This site on human lysosomal thioesterase PPT2 poses a mixed chemical problem: aromatic and proline surfaces lie among charged side chains and loop backbone, so a binder must cover nonpolar patches without stranding polar groups.

PPT2 sequence: SYKPVIVVHGLFDSSYSFRHLLEYINETHPGTVVTVLDLFDGRESLRPLWEQVQGFREAVVPIMAKAPQGVHLICYSQGGLVCRALLSVMDDHNVDSFISLSSPQMGQYGDTDYLKWLFPTSMRSNLYRICYSPWGQEFSICNYWHDPHHDDLYLNASSFLALINGERDHPNATVWRKNFLRVGHLVLIGGPDDGVITPWQSSFFGFYDANETVLEMEEQLVYLRDSFGLKTLLARGAIVRCPMAGISHTAWHSNRTLYETCIEPWLS

Starting antibody Fv: VH: QVQLVQSGAEVKKPGSSVKVSCKASGGTFRNYAISWVRQAPGQGLEYLGYIIPEYGTANYNEKFKGRVTITADKSTSTAYMELSSLRSEDTAVYYCARGSKWFDSTPYYMDVWGQGTMVTVSS VL: DVVMTQSPLSLPVTLGQPASISCRSSQSLVHSDGNTYLYWFQQRPGQSPRRLIYKVSNRDSGVPDRFSGSGSGTDFTLKISRVEAEDVGVYYCMQGTYWPPTFGQGTKLEIK

Computed backbone of the complex, before any changes:
Amino acid sequence: SYKPVIVVHGLFDSSYSFRHLLEYINETHPGTVVTVLDLFDGRESLRPLWEQVQGFREAVVPIMAKAPQGVHLICYSQGGLVCRALLSVMDDHNVDSFISLSSPQMGQYGDTDYLKWLFPTSMRSNLYRICYSPWGQEFSICNYWHDPHHDDLYLNASSFLALINGERDHPNATVWRKNFLRVGHLVLIGGPDDGVITPWQSSFFGFYDANETVLEMEEQLVYLRDSFGLKTLLARGAIVRCPMAGISHTAWHSNRTLYETCIEPWLS
Amino acid sequence: QVQLVQSGAEVKKPGSSVKVSCKASGGTFRNYAISWVRQAPGQGLEYLGYIIPEYGTANYNEKFKGRVTITADKSTSTAYMELSSLRSEDTAVYYCARGSKWFDSTPYYMDVWGQGTMVTVSS
Amino acid sequence: DVVMTQSPLSLPVTLGQPASISCRSSQSLVHSDGNTYLYWFQQRPGQSPRRLIYKVSNRDSGVPDRFSGSGSGTDFTLKISRVEAEDVGVYYCMQGTYWPPTFGQGTKLEIK
């Protein structure tokens, strides 16, 4: 039988969005128990990411307890950051495949309709003024805002991303790394036609330098210092990269070719 | 200096398939996007799809989805494009082209082109 | 699909005179990363296409400085300051901002 699958949705999203993904899993892995977590839906997805991590942790504990052989995580967009934090804070998780579906793993630096709706007069060049304030950090999207031109403010003010990346010293860093390294496989999915994640390479732990040149995962300080285990995972052969062009941000969980190529092989 | 060398011209009957090869020499291959573009006689250029050989990931123009398959063999630095259920309107020169590294930009740069492979579909 | 419209489709030019080719897209080509992925290709008779210009205005290595690209948003132009005999061929614009990449119809440049 197949390991249970837990699905974590993204910003302004809900469990309903994953109906096509559920169909694909049922076709290729019949009998698989799939749970799409119905927490922090819609506007609730703007709540601080640490609150979301706590709530999702409470929901996954009984699922993992019923499956001692392990579970898989499929985590979409903002949900991929929630899942990575989950894997860091849970010393007893039994996740085999962590499938990160177009998630801003190294942060976001792009003007989006979501940001215009939330902060109507802002642009990416000035959003650091809002996001790197205590008030701004109460919104999930600011928890992973990463302005490459104000790195000192990011490192000081980020309540979430700088911590889970080990970019700012904190007492739990060693434990979080140990916990995250318990994962069997890290499957990174994304592509250049996403249209929302900026840079799209954030889904592969790439990000801008100060000149807005994208540096890949292996060039990032967090990788080189192995701050939360990326270098160790890569050396172990546990990181799978699955880039695919031609898929927009809302289509990652409803594209059959993407599922068959990048997701299906990891749902043992 | 990288060069892309394609297989020779082919004459095919309607309903059959053709598989065109594209071998890279004098440069790197596997972590670049390899694109396929065609040109019917006297006509413009039409994008078919691409592959990133390192990861085996490919995608296709919807117009050709279901008929085109793009693959690669990293050990021989060769990409392949197979087009099935051939029709007379598929008569064209088929080009491979090397894009950028998959990570640096979009795969659509196409800075190095093969010499082209004429595929003629006739009965 | 993004439609790329070139003008003119046929361009007879006297040697030594300037030439200008227009390319218009059905929507803005500004990518979410701020770049504009608009390209120009030259195809000489009997040859494979050759890239001349990438990202609107950047000349490829070995492309003469008489070629220049400009434009923004939806309107783009390739200019040849002084046409030479070797410039004969078909010129294509292409957008790479949106999947799938799409080409203009081509502009046939001829010496007259």

All structures and binding outcomes here were computational predictions, and none was measured. Numbering is sequential along each chain; antibody residues are marked VH or VL, and the rest are PPT2's.

## Round 1: VH 30 and 108

VH arginine 30 to serine with VH tyrosine 108 to phenylalanine was predicted to bind far worse than the start. No reliable pose emerged. VH Arg30 had made no lasting contact, so losing the VH Tyr108 hydroxyl, and its hydrogen bond to Asp193, seemed the likelier cause.

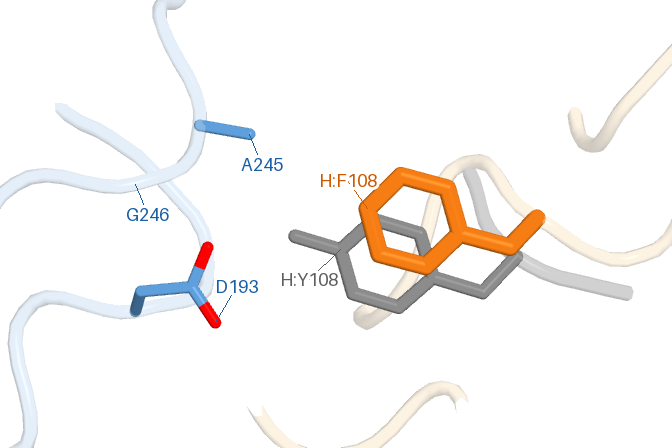
VH tyrosine 108 (old side chain, gray) to phenylalanine (new, orange), with PPT2's Asp193, Ala245 and Gly246 in blue. The close-ups each come from a single predicted structure, whose polar contacts are dashed; only those that persist from model to model count as bonds in the text.

## Round 2: VH 30, VL 101

VH arginine 30 to serine with VL proline 101 to tyrosine weakened predicted binding. The tyrosine gained packing and a hydrogen bond at Asp193, but VL Trp99 lost Ala245. The proline may have helped shape its loop.

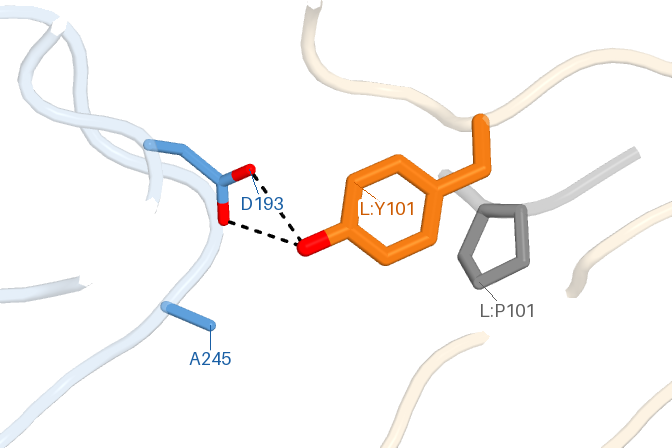
VL proline 101 to tyrosine, with Asp193 and Ala245.

## Round 3: VH 30, 100 and 101

In VH, arginine 30 to serine, serine 100 to arginine and lysine 101 to serine were strongly disfavored by the calculation. The pose became uncertain, which contacts did not explain: none of the original residues had consistently touched PPT2.

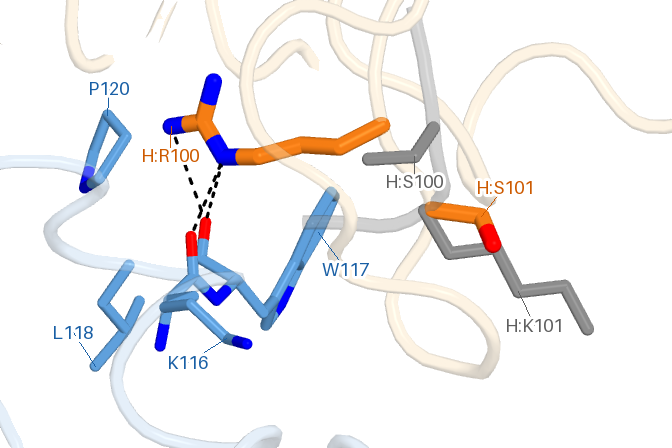
VH serine 100 to arginine and lysine 101 to serine, with Lys116 and Trp117, the old binder overlaid on the new pose.

## Round 4: VH 30 and 59

VH arginine 30 to serine with VH asparagine 59 to tyrosine was expected to reduce affinity sharply. The small amide had hydrogen-bonded to the Ala245 backbone. A ring may not have fitted there, though the resulting model was unreliable.

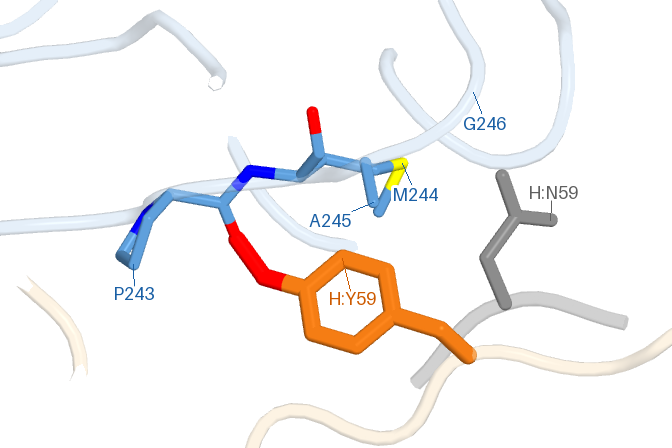
VH asparagine 59 to tyrosine, with Pro243 through Gly246.

## Round 5: VH 50, VL 31 and 32

VH tyrosine 50 to isoleucine, VL histidine 31 to arginine and VL serine 32 to tyrosine gave stronger predicted binding and became the current lead.

VL Arg31 kept the hydrogen bond to the Pro192 backbone, while its positive charge added a salt bridge with Asp193. Where serine had touched only Gly195, VL Tyr32 also covered Gly110 through Thr112 and Val196, and hydrogen-bonded to Asp113. VH Ile50 packed against Ala245 but lacked tyrosine's hydrogen bond to that backbone. The VL gains plausibly outweighed this loss.

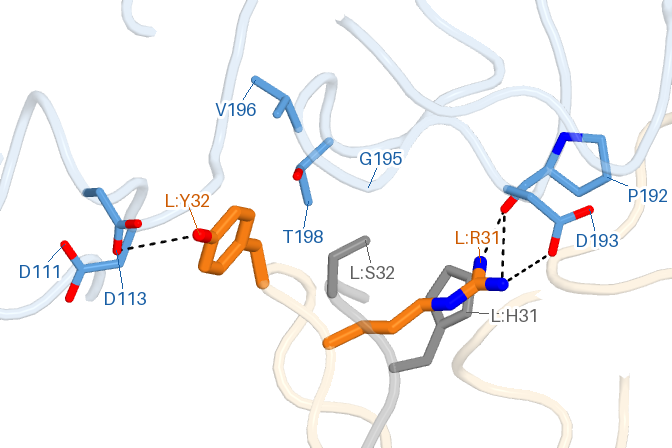
VL serine 32 to tyrosine and histidine 31 to arginine, with Asp113, Pro192, Asp193 and Gly195.

## Round 6: VH 55, VL 33 and 34

With VH tyrosine 55 to valine, VL aspartate 33 to serine and VL glycine 34 to glutamine, predicted binding fell far below the current lead's. The antibody could not be placed reliably. Valine was perhaps too short to replace a ring lying against Arg241 and Pro243.

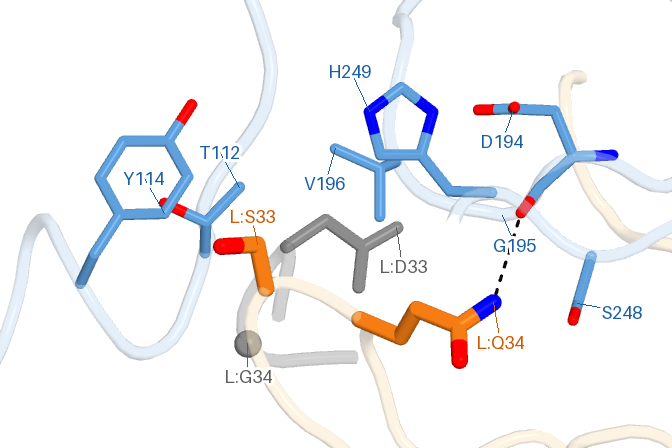
VL aspartate 33 to serine and glycine 34 to glutamine, with Gly195 and Val196, the old binder overlaid on the new pose.

## Round 7: VH 55 and 105, VL 32–34

VH tyrosine 55 to tryptophan and serine 105 to histidine, plus VL tyrosine 32 to asparagine, aspartate 33 to tryptophan and glycine 34 to tyrosine, were heavily disfavored by the calculation. In an altered pose, VL Trp33 reached Phe12 and Tyr114, and VL Tyr34 covered Gly195 and Val196, but VL Asn32 had no stable contact. The new aromatic packing apparently could not replace the earlier arrangement.

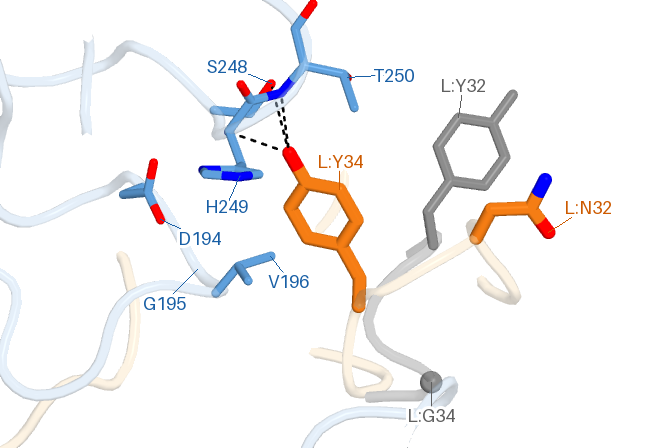
VL glycine 34 to tyrosine and tyrosine 32 to asparagine, with Gly195, Val196 and Ser248, the old binder overlaid on the new pose.

## Round 8: VH 30, 31, 33 and 52, VL 33

VH arginine 30 to serine, asparagine 31 to threonine, alanine 33 to tyrosine and isoleucine 52 to leucine, with VL aspartate 33 to threonine, were expected to enhance affinity and were all carried forward.

VH Tyr33 reached Ala245, as alanine had not, and VH Leu52 retained Pro243. VL Thr33 gave up a backbone hydrogen bond to Arg124, while VL Tyr32 traded Asp111 and Thr112 for Thr198 and a hydrogen bond to the Ile197 backbone. No mutation could be credited alone, but VH Ser30 now looked tolerable, pointing to its partners in earlier losses.

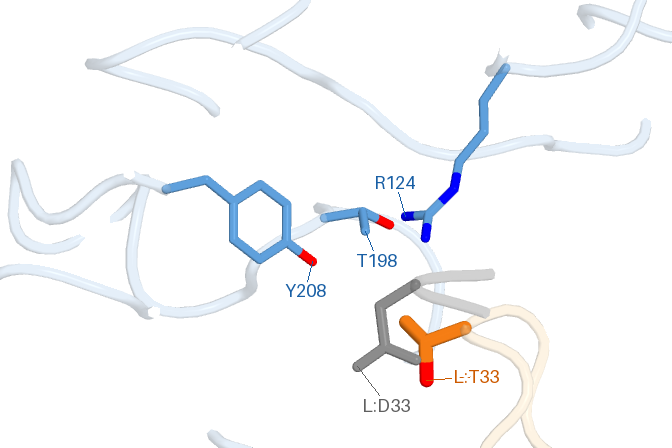
VL aspartate 33 to threonine, with Arg124, Thr198 and Tyr208.

## Round 9: VH 58, 103 and 107, VL 33 and 99

VH alanine 58 to methionine, phenylalanine 103 to serine and proline 107 to glutamine, alongside VL threonine 33 to tyrosine and tryptophan 99 to tyrosine, yielded a design predicted to bind worse. VH Ser103 hydrogen-bonded to Glu216 but lost the ring's packing against Gln201 and Val214, and VL Arg31 lost both polar links. New polar contacts seemingly did not compensate.

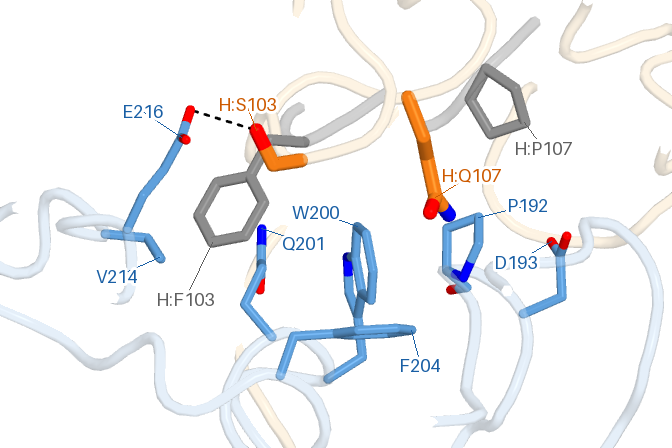
VH phenylalanine 103 to serine and proline 107 to glutamine, with Pro192, Gln201, Val214 and Glu216.

## Round 10: VH 33, 59 and 103, VL 32 and 33

VH tyrosine 33 to valine, asparagine 59 to isoleucine and phenylalanine 103 to asparagine, plus VL tyrosine 32 to isoleucine and threonine 33 to glutamine, made predicted binding much weaker. No convincing pose remained, perhaps because three packing rings and an amide bonded to PPT2's backbone disappeared together.

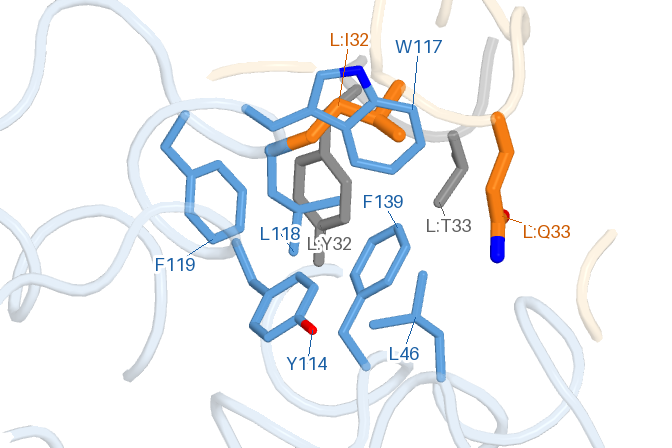
VL tyrosine 32 to isoleucine and threonine 33 to glutamine, with Tyr114 and Trp117, the old binder overlaid on the new pose.

## Round 11: VH 50 and 52

VH isoleucine 50 to phenylalanine with VH leucine 52 to isoleucine was expected to make a far weaker binder. Its placement was uncertain. VH Ile50 had only grazed Ala245, and earlier leads had accommodated VH Ile52, so crowding by phenylalanine seemed possible.

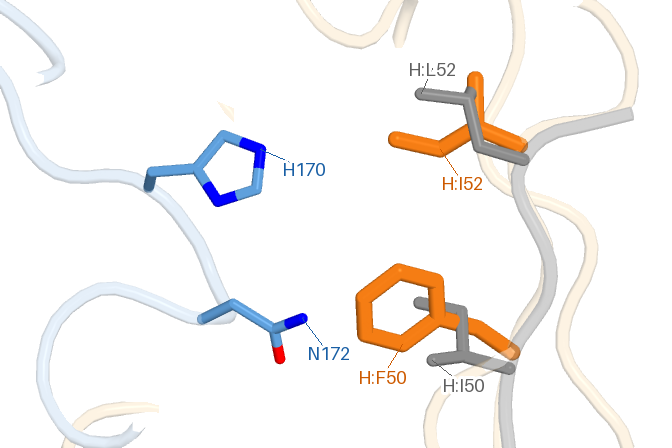
VH isoleucine 50 to phenylalanine and leucine 52 to isoleucine, with His170 and Asn172, the old binder overlaid on the new pose.

## Round 12: VH 27 and 52, VL 30, 55 and 98

VH glycine 27 to tyrosine and leucine 52 to isoleucine, with VL valine 30 to leucine, lysine 55 to glutamine and tyrosine 98 to arginine, were slightly favored by the calculation and joined the current lead. Of these, only VH Ile52 consistently touched PPT2, still at Pro243. VH Ser105 gained a hydrogen bond to Trp200, suggesting an indirect benefit.

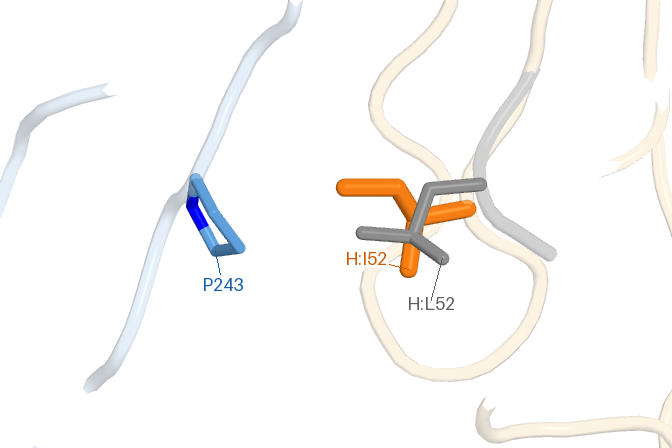
VH leucine 52 to isoleucine, with Pro243.

## Round 13: VH 57

VH threonine 57 to leucine alone was expected to reduce affinity greatly. Leucine still packed around Cys242 and Pro243 but lost the hydrogen bond to the Pro243 backbone, suggesting that threonine's hydroxyl mattered. VH Ile52 also lost Pro243, and VH Ser105 its bond to Trp200.

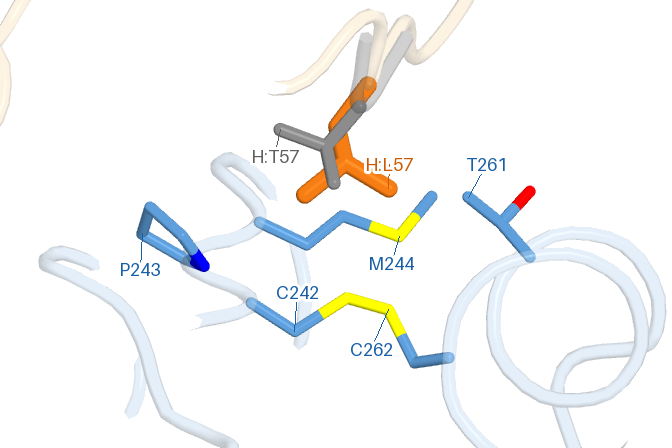
VH threonine 57 to leucine, with Cys242, Pro243 and Thr261.

## Round 14: VH 102, VL 31 and 32

After VH tryptophan 102 to aspartate, VL arginine 31 to lysine and VL tyrosine 32 to leucine, predicted binding was weaker. A ring contacting Trp200, Phe204, Arg241 and Pro243 gave way to a negative charge near Glu216, probably repulsive. VL Lys31 lacked the Asp193 salt bridge, and VL Leu32 touched only Asp111. Each change could have contributed.

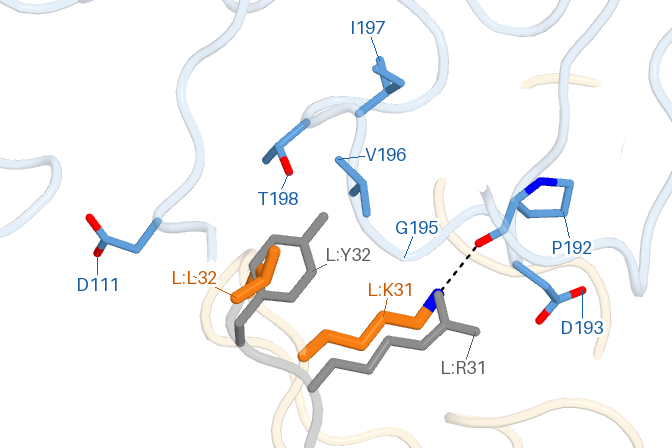
VL tyrosine 32 to leucine and arginine 31 to lysine, with Asp111, Pro192, Asp193 and Gly195.

## What the predictions favored

The round 12 design was best overall, predicted to bind far better than the start, with a confidently modelled interface.

Final sequence: VH: QVQLVQSGAEVKKPGSSVKVSCKASGYTFSTYYISWVRQAPGQGLEYLGIIIPEYGTANYNEKFKGRVTITADKSTSTAYMELSSLRSEDTAVYYCARGSKWFDSTPYYMDVWGQGTMVTVSS VL: DVVMTQSPLSLPVTLGQPASISCRSSQSLLRYTGNTYLYWFQQRPGQSPRRLIYQVSNRDSGVPDRFSGSGSGTDFTLKISRVEAEDVGVYYCMQGTRWPPTFGQGTKLEIK

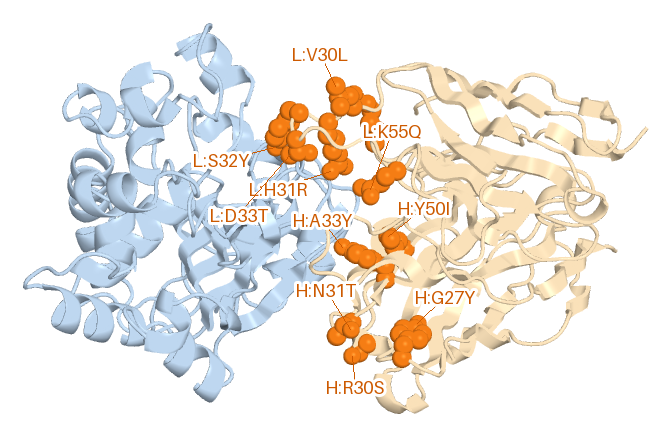
The final complex, with PPT2 pale blue, the antibody pale orange and side chains differing from the start as orange spheres.

The predictions favored aromatic packing: VH Trp102 against Trp200 and Phe204, VH Phe103 against Gln201 and Val214, VH Tyr55 beside aliphatic VH Ile52 at Pro243, VH Tyr33 at Ala245, and VL Tyr32 along Gly195 and Val196. They also favored small polar side chains, VH Thr57 and VH Asn59, for PPT2's backbone, and the VH Tyr108 hydroxyl and VL Arg31 charge for Asp193.

Disfavored designs removed those polar groups, shrank the contacting rings, replaced VL Pro101 or put an acid near Glu216. Only VH Thr57 was tested alone, so the other preferences remained inferences from grouped mutations.